Engineer: The target is a putative ATP-dependent zinc protease domain-containing protein, with this sequence: MFAIMKKNKVIVGLTEPVIVIGKDSIGSIAKFDTGAARSSIDEGLAEKACLGPVVRWVRIRSSSLGIQYQRRPVVKAELEIKGKKIKAEVNLAKRSHSSLKVLIGRDIIHGNFIIDIDETHESHKECDLREKW

The starting nanobody, numbered sequentially like the target, is: EVQLVESGGGLVQAGGSLRLSCAASGSISNVLFMGWYRQAPGKQRVVVASINTTGNVSYSNSVKGRFTISRDNAKNTVYLQMNSLKPEDTAVYYCWLFRSGSPPYWGQGTQVTVSS

In silico complex, binder last:
Amino acid sequence: MFAIMKKNKVIVGLTEPVIVIGKDSIGSIAKFDTGAARSSIDEGLAEKACLGPVVRWVRIRSSSLGIQYQRRPVVKAELEIKGKKIKAEVNLAKRSHSSLKVLIGRDIIHGNFIIDIDETHESHKECDLREKW
Amino acid sequence: EVQLVESGGGLVQAGGSLRLSCAASGSISNVLFMGWYRQAPGKQRVVVASINTTGNVSYSNSVKGRFTISRDNAKNTVYLQMNSLKPEDTAVYYCWLFRSGSPPYWGQGTQVTVSS
């Protein structure tokens, strides 16, 4: 039996600092979400990093009630998380009210990261930016 | 709101050329992307070409080297120069526009027919 040497996967918490690398490089916070098949970046953040152009459109299904689809643009992006650079295609989402502007789904987690919830920093936890009650 | 008006379609022989235009009007601030997709009868929509605000472009593999997208930022107009046309390029060509904070806008389409 031959063991295949594993590539170095980076250990991350549920959230991590991320650099979105486009024409301009913009720092933000990423949420690691094993429940999401695809990764996304906030529209405003993508604008600031000058991402694009659109390579395709995807239909994103709402799970809340029946079949309700929205079309989102997909762009190429380069992300850096804990020094690891990843080139990926990501859809653009409306995340203006979340402190976590980048969502890392299974398409990026696969082969690159191991999630250890004990590595999650308290200061990076998600909050609603509109107001605390 | 945004209105998109495509023009320049028509009938052309294989090997010929057409130039499509798409003019945007209305609330056109914060436009991030413009582009073209096409849809042949019974087929899915396919992105043909796209351009961002800094002039970066992307093409589908089927049109690379034959089609050129360009943008006049002052007029908010996007162009698609289509050279070396083939019968398989026959489709309705739609322009689209994406701005921050709004759903995408889709044009009415212009027919391109390439005869052999």

Analyst: All structures and effects here come from computation, not experiment.

Engineer: With S50N/S100G in the binder, is binding tightened or loosened?

Analyst: Greatly loosened, by the look of the prediction, with no reliable pose. The binder's Ser50, in CDR2, rests against target Val54 and hydrogen-bonds to its backbone, while Ser100, in CDR3, only grazes the target's Glu43 and Glu47. Asparagine may crowd the first site, but this pair cannot assign the blame.

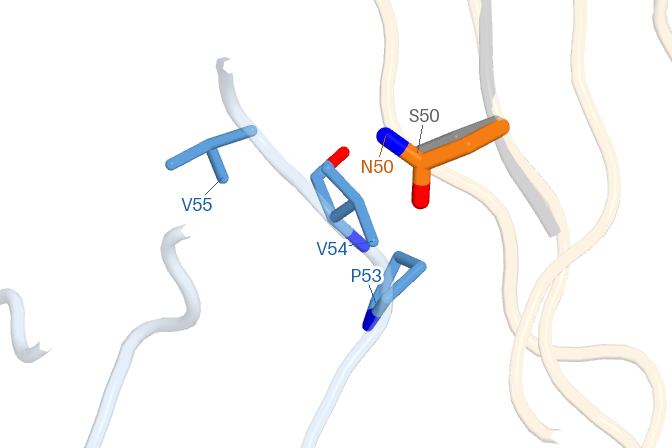
S50N laid onto the earlier pose, with the old side chain gray, the new one orange, and target Pro53, Val54 and Val55 blue. Throughout, dashed lines are the polar contacts of just the one model drawn; some don't hold up in repeat predictions, and the text doesn't count them.

Engineer: Can N52M be regarded as beneficial for engaging the target?

Analyst: No, it is predicted to be severely detrimental. The binder's Asn52, in CDR2, lies against Pro53 in a target loop. The mutant has no dependable pose, so a poor fit for the longer methionine is only an inference.

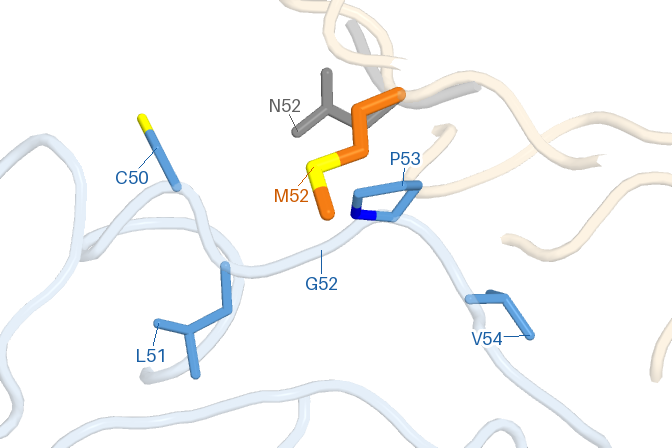
N52M laid onto the earlier pose, beside target Cys50 through Val54.

Engineer: Is the S58H mutant likely to gain or lose affinity?

Analyst: It is predicted to gain. Ser58 in CDR2 only brushes the target's Pro53, Val54 and Val55, whereas histidine settles against Pro53 and Val55. Its flat ring probably reaches nonpolar surface that serine is too short to cover. This becomes the best design so far.

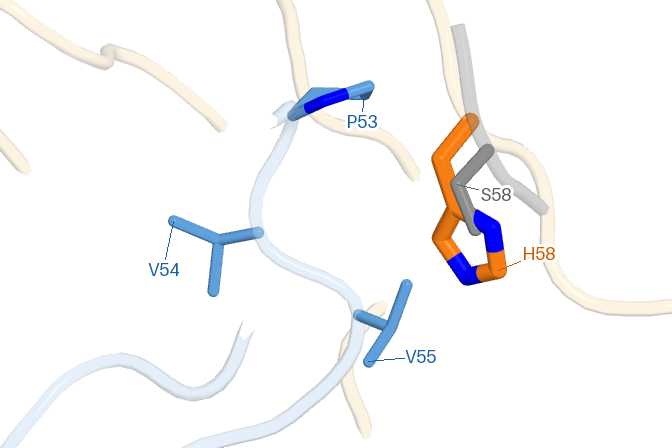
S58H with target Pro53, Val54 and Val55.

Engineer: Does adding S50I tighten or loosen binding?

Analyst: It loosens it sharply in the prediction, leaving no credible pose. Isoleucine might seem a good partner for target Val54, but it adds branched bulk and lacks the hydroxyl that serine offers that residue's backbone.

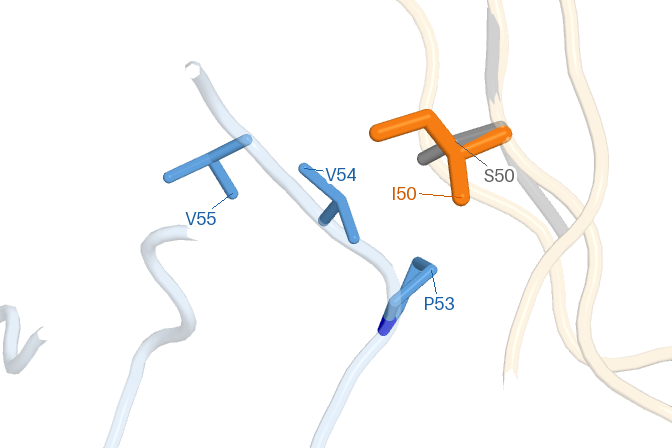
S50I laid onto the earlier pose, near target Pro53, Val54 and Val55.

Engineer: Can S50Q be considered beneficial?

Analyst: No, it is computed to be highly detrimental, again without a trustworthy pose. Glutamine can form hydrogen bonds, so polarity alone seems insufficient. Serine's short reach to the backbone of target Val54 probably matters.

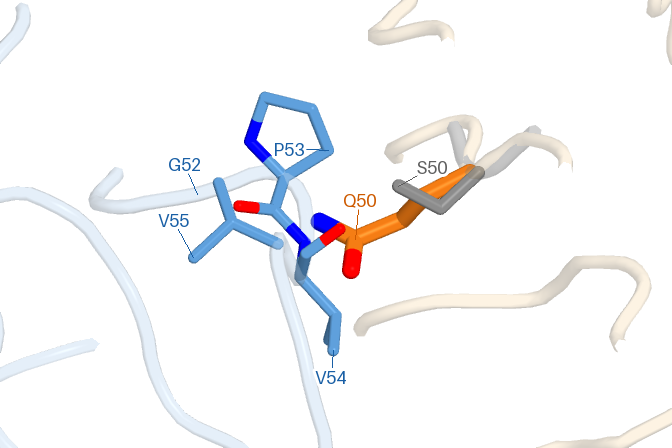
S50Q laid onto the earlier pose, near target Gly52 through Val55.

Engineer: Assess whether S100L is likely to gain or lose affinity.

Analyst: A gain is expected. Where serine hardly meets the target helix, leucine lies against its Glu43, although the binder's Phe98 gives up its own contact with that residue. Glutamate has a nonpolar stem, which leucine plausibly covers. The best design so far now carries S58H/S100L.

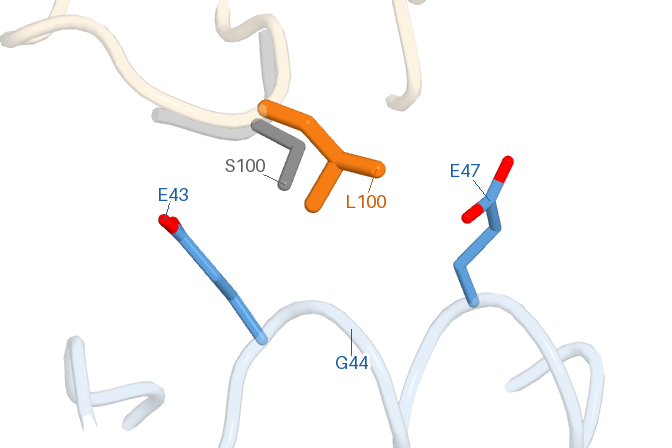
S100L with target Glu43, Gly44 and Glu47.

Engineer: With T54S/H58R, is binding tightened or loosened?

Analyst: Much loosened, the prediction suggests, and no convincing pose emerges. The binder's Thr54, in CDR2, only skims target Lys23, while His58 rests on target Val55. Trading that ring for a long, charged arginine is the likelier cause, though neither mutation is tested alone.

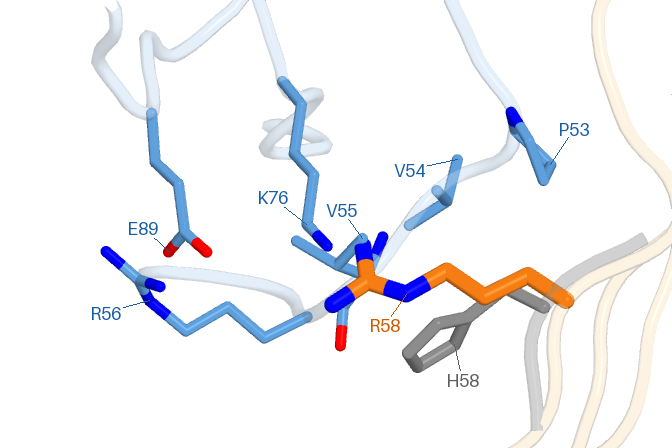
H58R laid onto the earlier pose, with target Pro53 through Arg56, Lys76 and Glu89.

Engineer: Would S50R benefit engagement of the target?

Analyst: No, the predicted harm is large, and the pose is unresolved. Arginine puts length and charge where serine fits against target Val54. Every replacement here is bigger than serine and fares badly, which points to limited room.

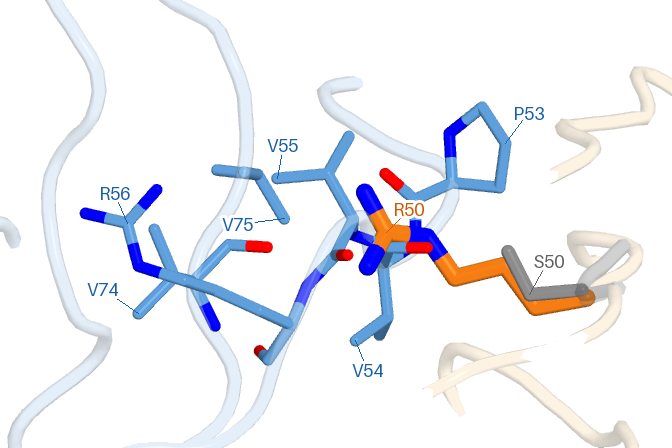
S50R laid onto the earlier pose, with target Pro53 through Arg56, Val74 and Val75.

Engineer: Is the N56D mutant likely to gain or lose affinity?

Analyst: Likely neither; predicted affinity holds. Asn56 in CDR2 has only a glancing contact with target Pro53. Aspartate forms a salt bridge with target Lys23, and the binder's Thr54 gains a hydrogen bond to the same lysine. These bonds may merely replace interactions with water. The mutation is not kept.

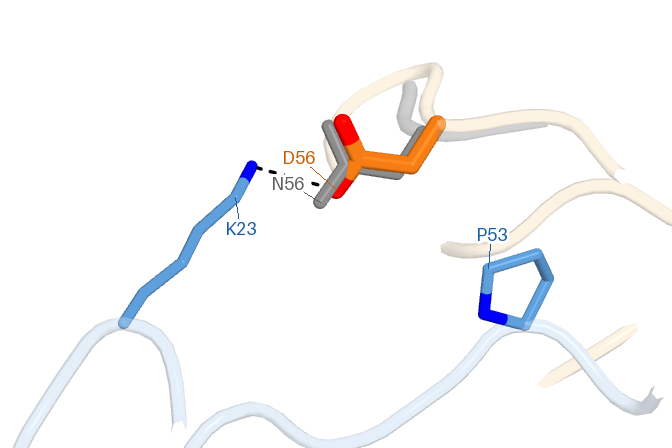
N56D with target Lys23 and Pro53.

Engineer: With W96Y, does binding tighten or loosen?

Analyst: It loosens considerably in the model. Yet tyrosine at this CDR3 position touches the target's Val54 and Trp57, just as tryptophan does. The binder's Phe33 trades target Leu51 for Pro73, and its His58 picks up target Pro53. These contacts don't explain so large a drop; perhaps the smaller ring fills the space less well.

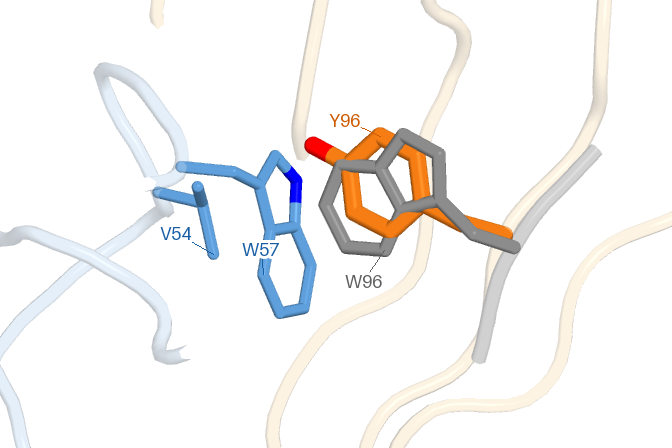
W96Y with target Val54 and Trp57.

Engineer: Can L100R/G101R be regarded as beneficial?

Analyst: No, it is predicted to be strongly detrimental. The binder's Arg100 exchanges leucine's contact with target Glu43 for contact with Gly44 and a salt bridge to Glu47. Its Arg101 keeps glycine's backbone hydrogen bond to target Glu43, but the whole pose shifts. CDR3 may struggle to accommodate the bulk despite the complementary charge, and either mutation could be responsible.

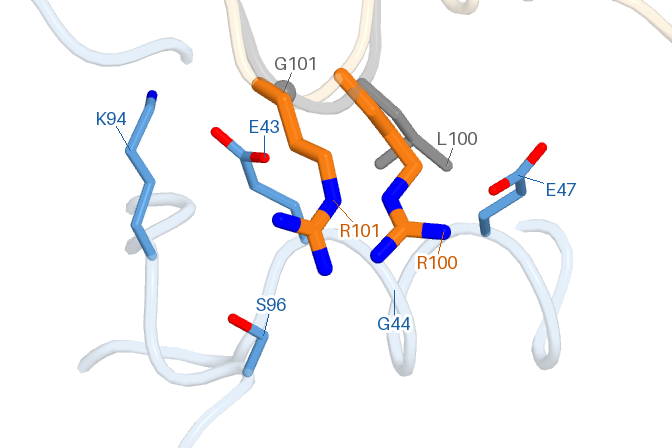
L100R/G101R with target Glu43, Gly44, Glu47, Lys94 and Ser96.

Engineer: Assess whether F33Y/P103G is likely to gain or lose affinity.

Analyst: It is likely to gain, going by the prediction. In CDR1, Tyr33 keeps phenylalanine's contacts with the target's Leu51 through Val54 and Leu92, loses Val75, and adds a hydrogen bond to the Leu51 backbone. Position 103 in CDR3 has no lasting target contact either way, but the binder's Gly101 gains a backbone hydrogen bond to target Lys94. The new hydroxyl, a more flexible loop, or both could account for the gain. Both mutations join the best design so far.

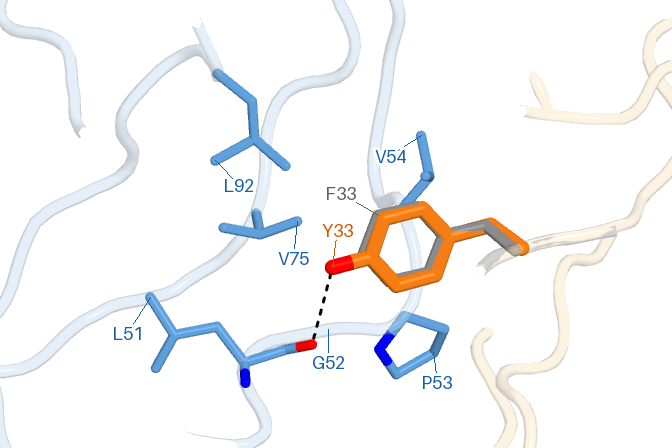
F33Y with target Leu51 through Val54, Val75 and Leu92.

Engineer: Is binding tightened or loosened by T54Q/F98Y?

Analyst: Seemingly neither, in the prediction. The binder's Gln54 reaches target Cys50, where threonine has no persistent contact. In CDR3, Tyr98 stays against the target's Trp57 and Pro73, and hydrogen-bonds to Glu43 where phenylalanine simply leans on it. That may be an even exchange, and neither mutation is kept.

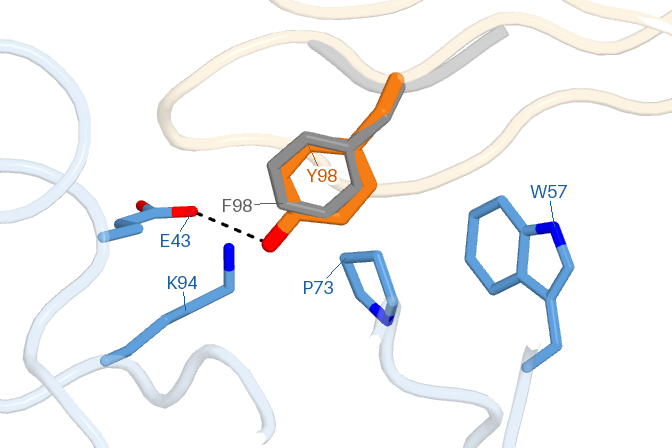
F98Y with target Glu43, Trp57, Pro73 and Lys94.

Engineer: Can T54Q/N56D be counted as beneficial?

Analyst: No, it is computed to be inconsequential. The binder's Gln54 now lies against the target's Lys23 and Cys50, and its Asp56 again forms the salt bridge to Lys23 that asparagine lacks. Contacts in this area appear to add little, so the design stays as it is.

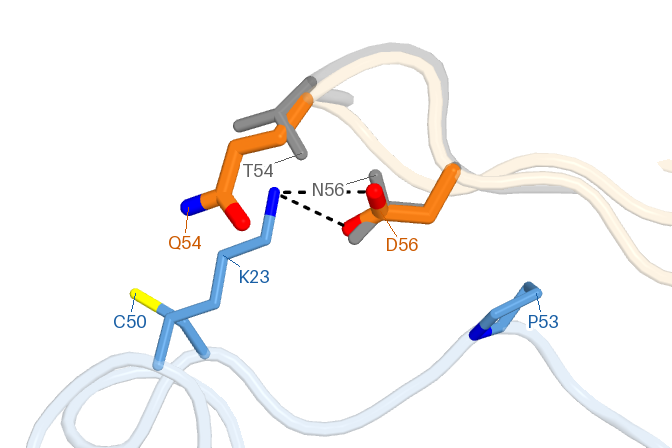
T54Q/N56D with target Lys23, Cys50 and Pro53.

Engineer: Is T54Q alone likely to gain or lose affinity?

Analyst: Likely neither; modelled affinity is about the same. Glutamine only brushes the target's Lys23 and Cys50, which threonine does not steadily reach. Its contacts vary between mutants, suggesting a loosely held side chain at the rim. Threonine stays.

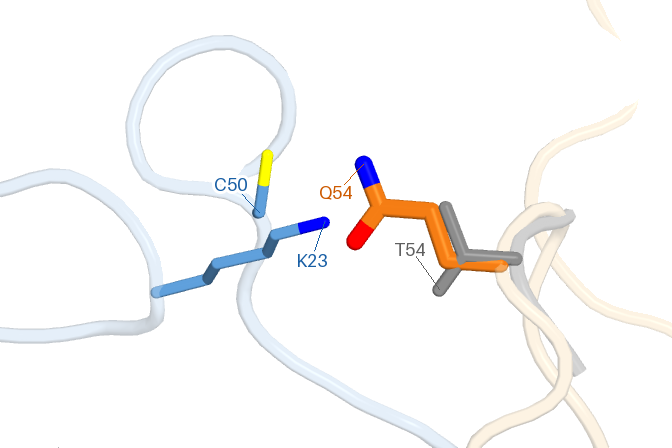
T54Q with target Lys23 and Cys50.

Engineer: Which design comes out best overall?

Analyst: The one carrying F33Y/S58H/S100L/P103G, which has a confidently modelled interface and is predicted to bind far better than the start: EVQLVESGGGLVQAGGSLRLSCAASGSISNVLYMGWYRQAPGKQRVVVASINTTGNVHYSNSVKGRFTISRDNAKNTVYLQMNSLKPEDTAVYYCWLFRLGSGPYWGQGTQVTVSS

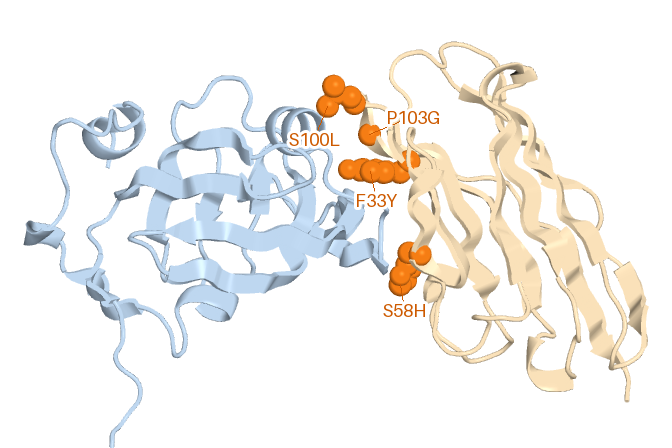
The final complex, with the target pale blue, the binder pale orange and side chains that differ from the start as orange spheres.

Engineer: What does this target want from a binder?

Analyst: The predictions favor close coverage of the target's Leu51 to Trp57 stretch. On the binder, that means an aromatic ring at 33, where tyrosine also bonds to the target backbone, a small serine at 50, asparagine at 52 and histidine at 58. The binder's Trp96, Phe98, Pro104 and Trp106 gather around target Trp57, with tyrosine apparently tolerated at 98. At the target's Glu43, the predictions favor leucine at binder position 100 and a backbone hydrogen bond from 101.

They argue against enlarging binder Ser50, putting methionine at 52 or shrinking Trp96 to tyrosine. Arginine at 58, 100 or 101 is suspect, though seen only in paired mutations. Extra contacts with the target's Lys23 and Cys50, even a salt bridge, bring no clear predicted gain.